Antibody variants against parvalbumin alpha

The target is parvalbumin alpha: MSMTDLLNAEDIKKAVGAFSATDSFDHKKFFQMVGLKKKSADDVKKVFHMLDKDKSGFIEEDELGFILKGFSPDARDLSAKETKMLMAAGDKDGDGKIGVDEFSTLVAES

The starting antibody Fv, with heavy (HC) and light (LC) chains each numbered sequentially: VH: QVQLVQSGAEVKKPGASVKVSCKAFGYTFTKSYIHWVRQAPGQGLEWVGWINAKSGETNYAQKFQGRVTMTRDTSISTAYMELSRLRSDDTAVYYCARSRSLGIYIDIWGQGTMVTVSS VL: DIQMTQSPSSVSASVGDRVTIACRASESINILLNWYQQRPGKAPQLLIYAASRLRSGVPSRFSGSGSGTDFTLTINSLQPEDFATYYCQQSFDDPLTFGGGTKLEIK

All structures and effects on binding here are computer predictions, not measurements.

1. What happens with serine in place of LC Tyr49, in the framework, and lysine in place of LC Ser91, in CDR-L3? The variant scores far below the parent sequence, the best design so far, and is dropped. Tyr49 hydrogen-bonds to the backbone of target Asp91, Lys92 and Gly94, while the Ser91 backbone bonds to target Lys84. The variant has no reliable pose. Serine may be too short to reach the target loop, and the new lysine may repel Lys84, but the two effects cannot be separated.

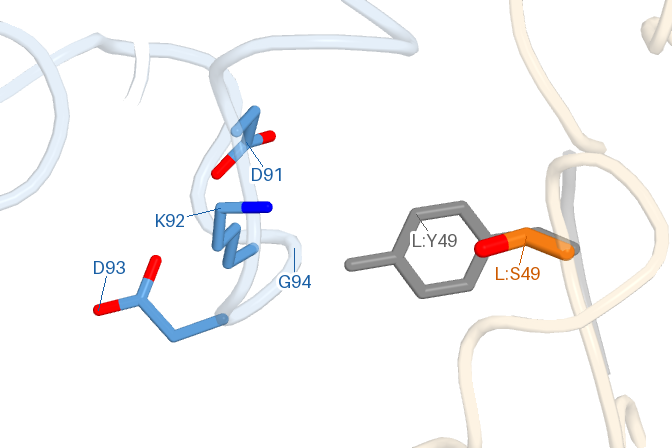
Serine in place of LC Tyr49, laid onto the parent pose, with the old side chain gray, the new one orange and target Asp91 through Gly94 blue. These views use one predicted model apiece and draw its polar contacts as dashes; the description keeps to bonds found in a majority of the models.

2. How does the design fare with tryptophan in place of LC Leu32, in CDR-L1, and aspartate in place of LC Arg53, in CDR-L2? Predicted affinity is far lower, so neither change is kept. Leu32 rests against target Lys84, and Arg53 bonds to the backbone of target Ala89 while lying against the similarly charged Lys92. Aspartate might seem a better neighbor for that lysine, but it lacks arginine's reach and hydrogen-bond donors, and tryptophan may crowd the helix. Both ideas are tentative because the variant's placement is uncertain.

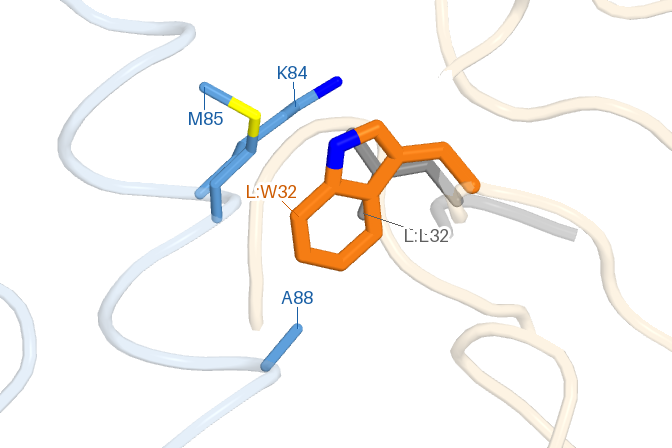
Tryptophan in place of LC Leu32, laid onto the parent pose beside target Lys84, Met85 and Ala88.

3. What is the effect of histidine in place of HC Ser101, in CDR-H3? Predicted affinity is about the same, and the parent sequence stays. Serine bonds to target Glu61 through both backbone and side chain. Histidine keeps the backbone bond and leans against Glu61, so the new packing may make up for the lost hydroxyl bond.

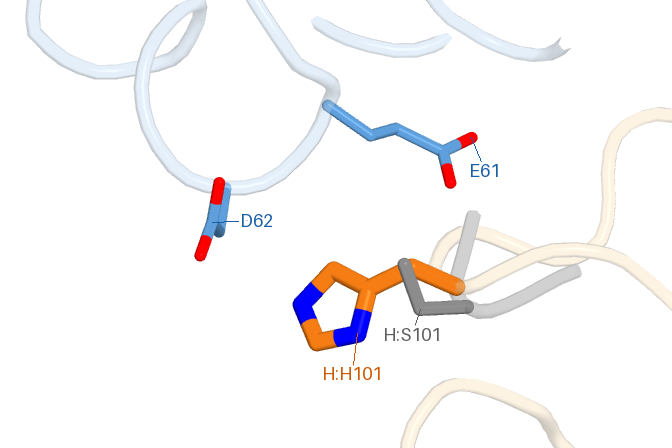
Histidine in place of HC Ser101, with target Glu61 and Asp62.

4. What does glycine in place of LC Ser91 do on its own? The variant is predicted to bind far more weakly and is set aside. Serine bonds to target Lys84 through its backbone, which glycine could also do, so that contact does not explain the drop. Glycine may loosen CDR-L3, though there is no dependable structure in which to check this.

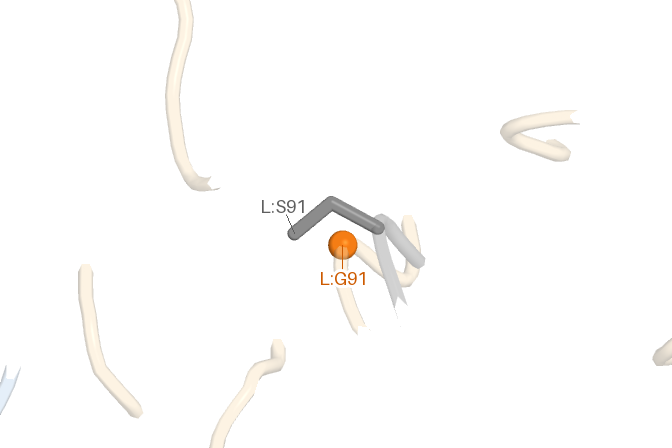
Glycine in place of LC Ser91, with no target residue close enough to be drawn.

5. What follows from lysine in place of HC Tyr105, in CDR-H3, and leucine in place of LC Arg53? The predicted effect is strongly negative, and the parent sequence stands. Tyr105 bonds to the backbone of target Gly94, and Arg53 to that of target Ala89. The new contacts cannot be assigned with confidence. A leucine side chain cannot form a hydrogen bond, and lysine replaces a rigid ring with a flexible, charged chain, so either change could be responsible.

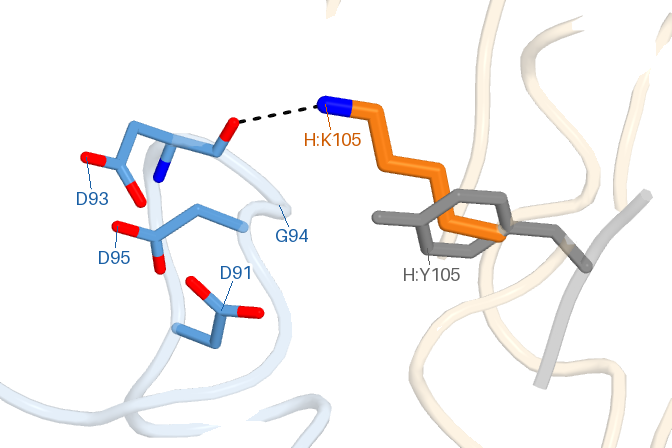
Lysine in place of HC Tyr105, with target Asp91, Asp93, Gly94 and Asp95.

6. How does asparagine in place of HC Ser101 compare? It scores about level with the parent sequence and is not adopted. Position 101 gives up its bonds to target Glu61, instead bonding to target Asp91 and touching Met87 and Gly96. Next door, HC Leu102 gains a backbone bond to Glu61 but loses Met87. The loop appears to exchange one set of contacts for another of similar worth.

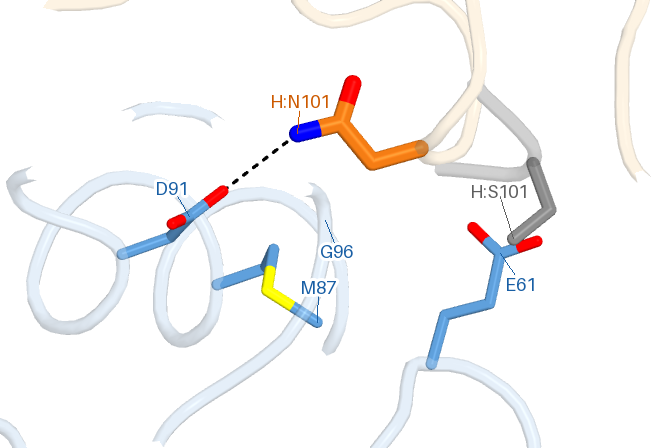
Asparagine in place of HC Ser101, with the old binder laid onto the new pose near target Glu61, Met87, Asp91 and Gly96.

7. What about valine in place of HC Leu102 together with phenylalanine in place of HC Tyr105? Predicted binding is essentially unchanged, so the parent sequence stays. Leucine spans target Glu61, Thr83 and Met87, whereas the shorter valine reaches only Glu61. Phenylalanine, lacking a hydroxyl, lies against target Gly94 instead of bonding to it, and LC Leu32 picks up target Met85. Both changes could be neutral, or a gain could be masking a loss.

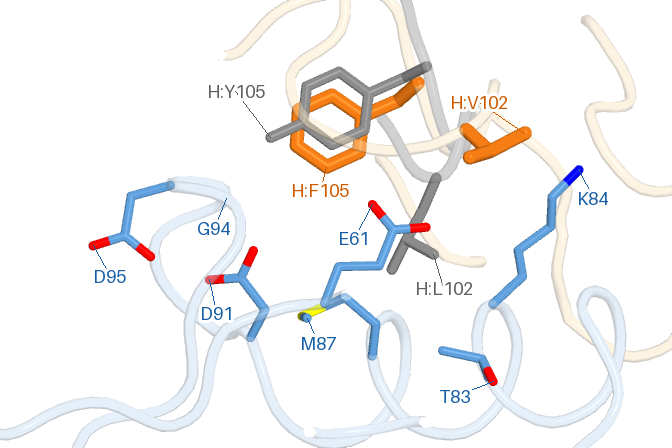
Valine in place of HC Leu102 and phenylalanine in place of HC Tyr105, with target residues including Glu61, Thr83, Met87 and Gly94.

8. What results from phenylalanine in place of LC Asn30, in CDR-L1, combined with glycine in place of LC Ser91? The predicted effect is about neutral, and neither is carried forward. Phenylalanine touches target Met85 as asparagine does, and glycine retains the backbone bond to target Lys84. Elsewhere, LC Leu32 gains Met85, while HC Ile104 loses target Ala88 and LC Tyr49 loses its bond to target Gly94. Set against round 4, phenylalanine seems to offset the cost of glycine, perhaps because its ring suits the nonpolar methionine.

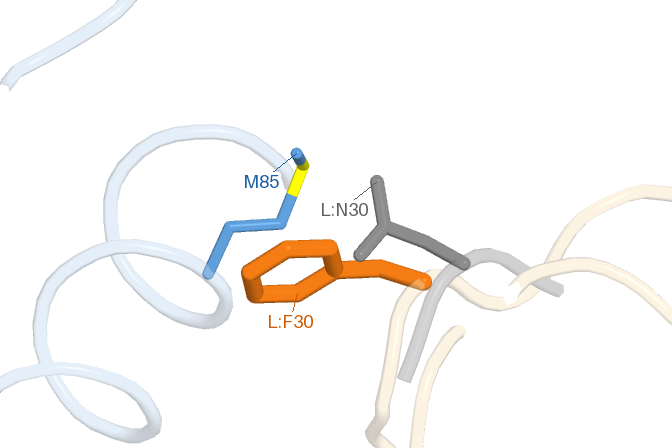
Phenylalanine in place of LC Asn30, beside target Met85.

9. How do methionine in place of LC Asn30 and histidine in place of LC Arg53 affect the design? Together they are predicted to diminish binding, and both are dropped. With no trustworthy pose, it is unclear whether methionine keeps the contact with target Met85. Histidine may fall short of the target Ala89 backbone that arginine reaches. Every replacement of Arg53 so far accompanies a loss, though always alongside another change.

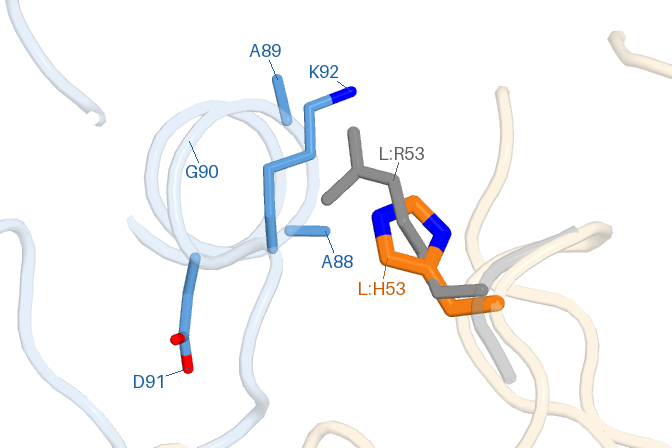
Histidine in place of LC Arg53, with target Ala88 through Lys92.

10. What happens with phenylalanine in place of HC Tyr105 and tyrosine in place of LC Phe92, in CDR-L3? Predicted affinity is higher, and this variant becomes the parent sequence. HC position 105 again trades its bond to target Gly94 for packing. LC Tyr92 keeps the contact with target Lys81 and extends to Met85. Broader coverage of the helix may help, but neither change is tested alone, so the credit belongs to the pair.

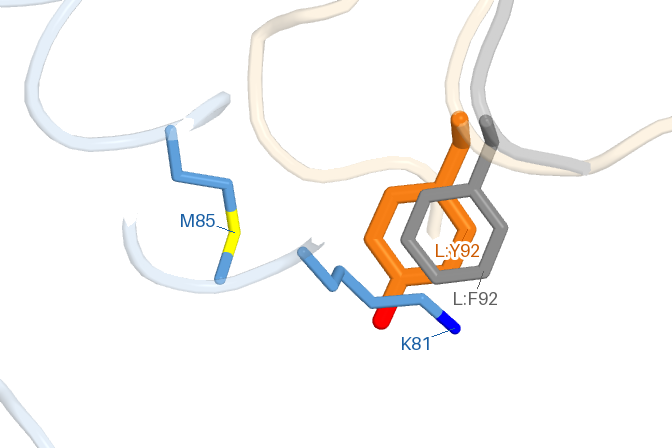
Tyrosine in place of LC Phe92, with target Lys81 and Met85.

11. What does leucine in place of the new LC Tyr92 do? The variant is predicted to bind more tightly, and leucine is kept. It stays against target Lys81 and lets go of Met85, which LC Leu32 now touches. LC Asp93 adds packing against Lys81, its salt-bridge partner, and HC Arg100 gains a bond to the backbone of target Asp95. An aromatic ring is evidently unnecessary here, and a smaller nonpolar side chain may let its neighbors settle closer.

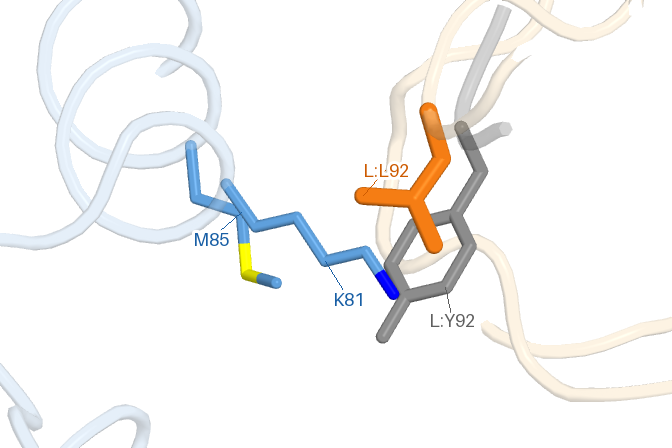
Leucine in place of LC Tyr92, with target Lys81 and Met85.

12. How does the design respond to valine in place of LC Leu32 and tryptophan in place of LC Leu96, in CDR-L3? It scores above the parent sequence, and both changes carry forward. Valine keeps target Met85 but withdraws from Lys84, which tryptophan just grazes from a position that previously had no steady contact. The HC Gly103 backbone gains a bond to Lys84, and LC Ala50 takes over from HC Ile104 against target Ala88. The pair may reseat the loops around the helix, with each change's share unknown.

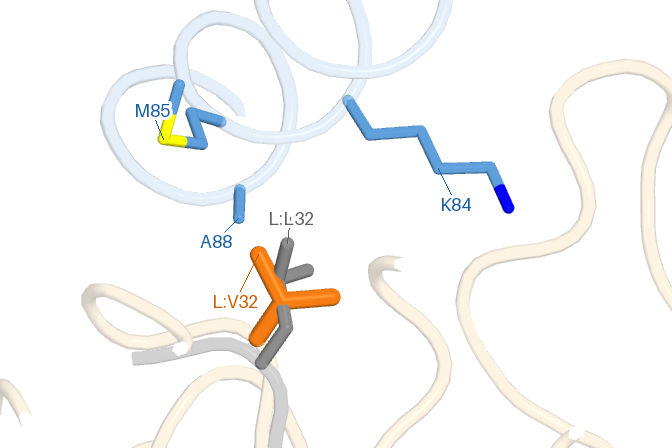
Valine in place of LC Leu32, with target Lys84, Met85 and Ala88.

13. What is the result of aspartate in place of HC Leu102? Predicted affinity is lower, so leucine stays. Aspartate still touches target Glu61 and Met87, but it loses Thr83 and brings a negative charge close to target Asp91. HC Ser101 also loses its backbone bond to Glu61, and HC Ile104 its contact with target Lys84. A new salt bridge from HC Arg100 to Asp91 apparently cannot repay the likely repulsion and the lost packing.

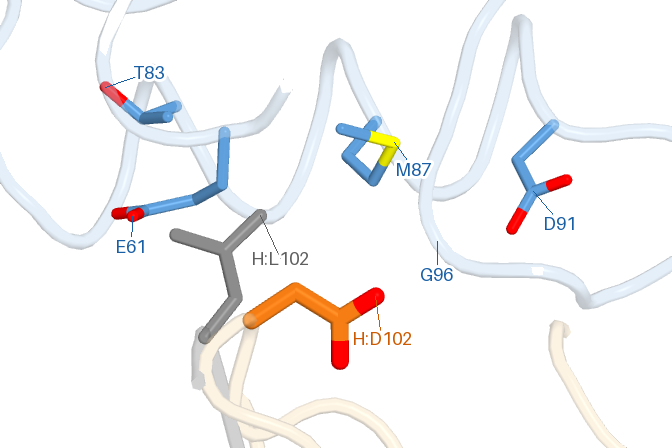
Aspartate in place of HC Leu102, with target Glu61, Thr83, Met87, Asp91 and Gly96.

14. What comes of tyrosine in place of HC Phe105 along with leucine in place of LC Tyr49? The predicted effect is negative, and the parent sequence is retained. HC Tyr105 regains its bond to target Gly94. Leucine, however, only brushes target Asp91, whereas Tyr49 bonds to the backbone of target Lys92, Asp93 and Gly94. The bond from HC Gly103 to target Lys84 also disappears. Losing Tyr49 is a plausible cause, consistent with round 1, although neither round isolates it.

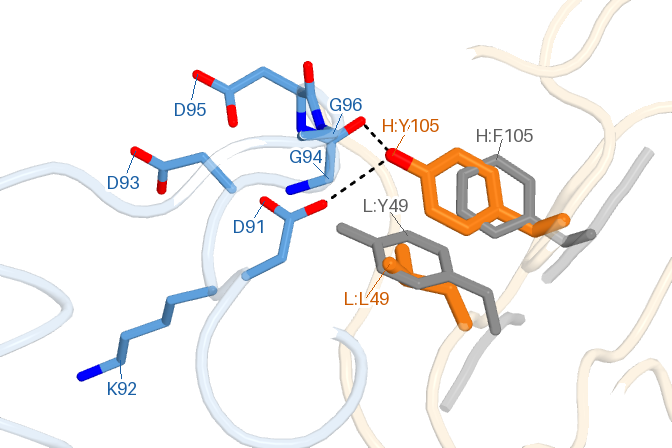
Leucine in place of LC Tyr49 and tyrosine in place of HC Phe105, with target Asp91 through Gly96.

15. How does phenylalanine in place of LC Val32 fare? It scores far below the parent sequence and is discarded. Valine sits against target Met85, while the phenylalanine variant cannot be placed reliably. This single change suggests that there is too little room beside the helix for an aromatic ring, which also fits the tryptophan variant of round 2.

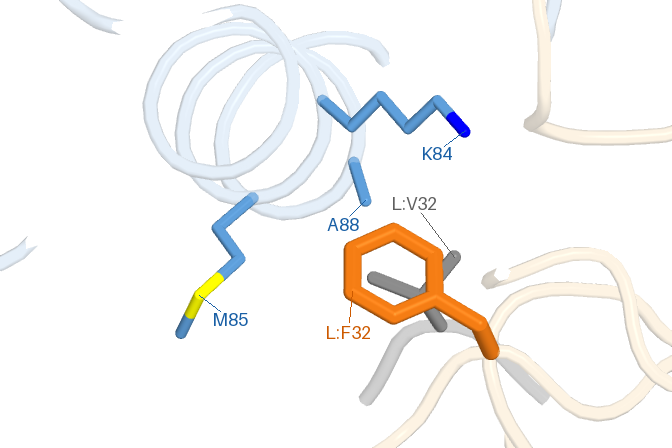
Phenylalanine in place of LC Val32, with target Lys84, Met85 and Ala88.

16. What is the effect of glycine in place of HC Arg100, in CDR-H3? The variant is predicted to bind more weakly, so arginine remains. In the parent sequence, arginine bonds to the backbone of target Gly94 and lies against Asp95. Glycine makes only a glancing contact with target Glu61. A long, positive side chain probably suits this acidic loop, and glycine may also leave CDR-H3 more flexible.

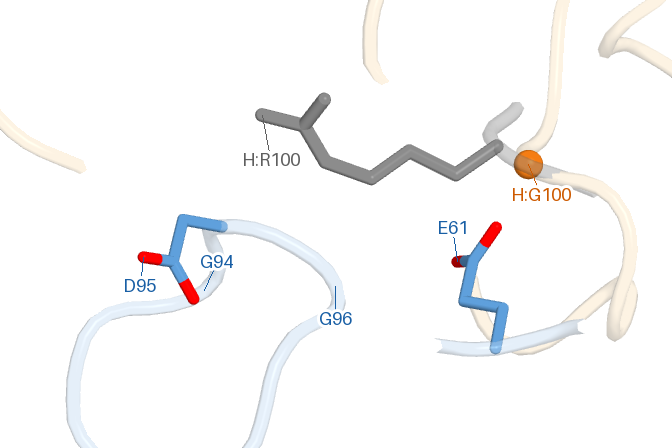
Glycine in place of HC Arg100, with target Glu61, Gly94, Asp95 and Gly96.

17. What happens with leucine in place of HC Tyr33, in CDR-H1? The change is predicted to boost binding and is kept. Neither residue touches the target steadily, so direct contacts do not explain the gain. HC Arg100 adds packing against target Gly96, and HC Leu102 gains a backbone bond to target Glu61 and a contact with Lys84, while HC Ser101 loses its side-chain bond to Glu61. The smaller residue may act indirectly by letting CDR-H3 shift.

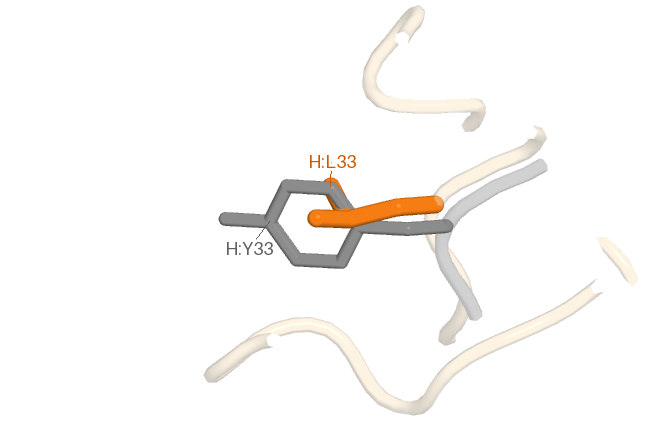
Leucine in place of HC Tyr33, with no target residue close enough to be drawn.

The best design is that of round 17, with a predicted affinity far higher than the start. It carries HC Leu33 and Phe105 with LC Val32, Leu92 and Trp96: VH: QVQLVQSGAEVKKPGASVKVSCKAFGYTFTKSLIHWVRQAPGQGLEWVGWINAKSGETNYAQKFQGRVTMTRDTSISTAYMELSRLRSDDTAVYYCARSRSLGIFIDIWGQGTMVTVSS VL: DIQMTQSPSSVSASVGDRVTIACRASESINIVLNWYQQRPGKAPQLLIYAASRLRSGVPSRFSGSGSGTDFTLTINSLQPEDFATYYCQQSLDDPWTFGGGTKLEIK

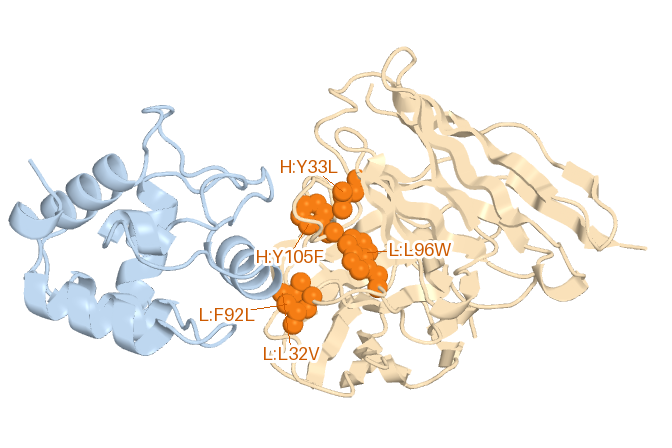
The whole final complex, with the target pale blue, the binder pale orange and the side chains that differ from the start as orange spheres.

The predictions favor a binder that holds both the target helix from Lys81 to Gly90 and the loop after it. Along the helix, they favor modest nonpolar side chains: LC Val32 against Met85, LC Leu92 against Lys81 and Met85, LC Ile31 and Ala50 against Ala88, and HC Leu102 and Ile104 against Lys84 and Met87. The target's lysines also find polar partners, with LC Asp93 forming a salt bridge to Lys81 and the backbones of LC Ser91 and HC Gly103 bonding to Lys84.

At the end of the helix and along the loop, the favored designs keep long hydrogen-bond donors, LC Tyr49 and Arg53, directed at the target backbone, though the evidence for each comes from paired changes. They also keep arginine at HC 100 and an aromatic ring at HC 105, where the hydroxyl appears dispensable. HC 101 accepts serine, histidine or asparagine, and leucine is preferred to tyrosine at HC 33 despite making no steady contact.

The predictions argue against an aromatic ring at LC 32, a negative charge at HC 102, glycine at HC 100, and glycine at LC 91 without a compensating change.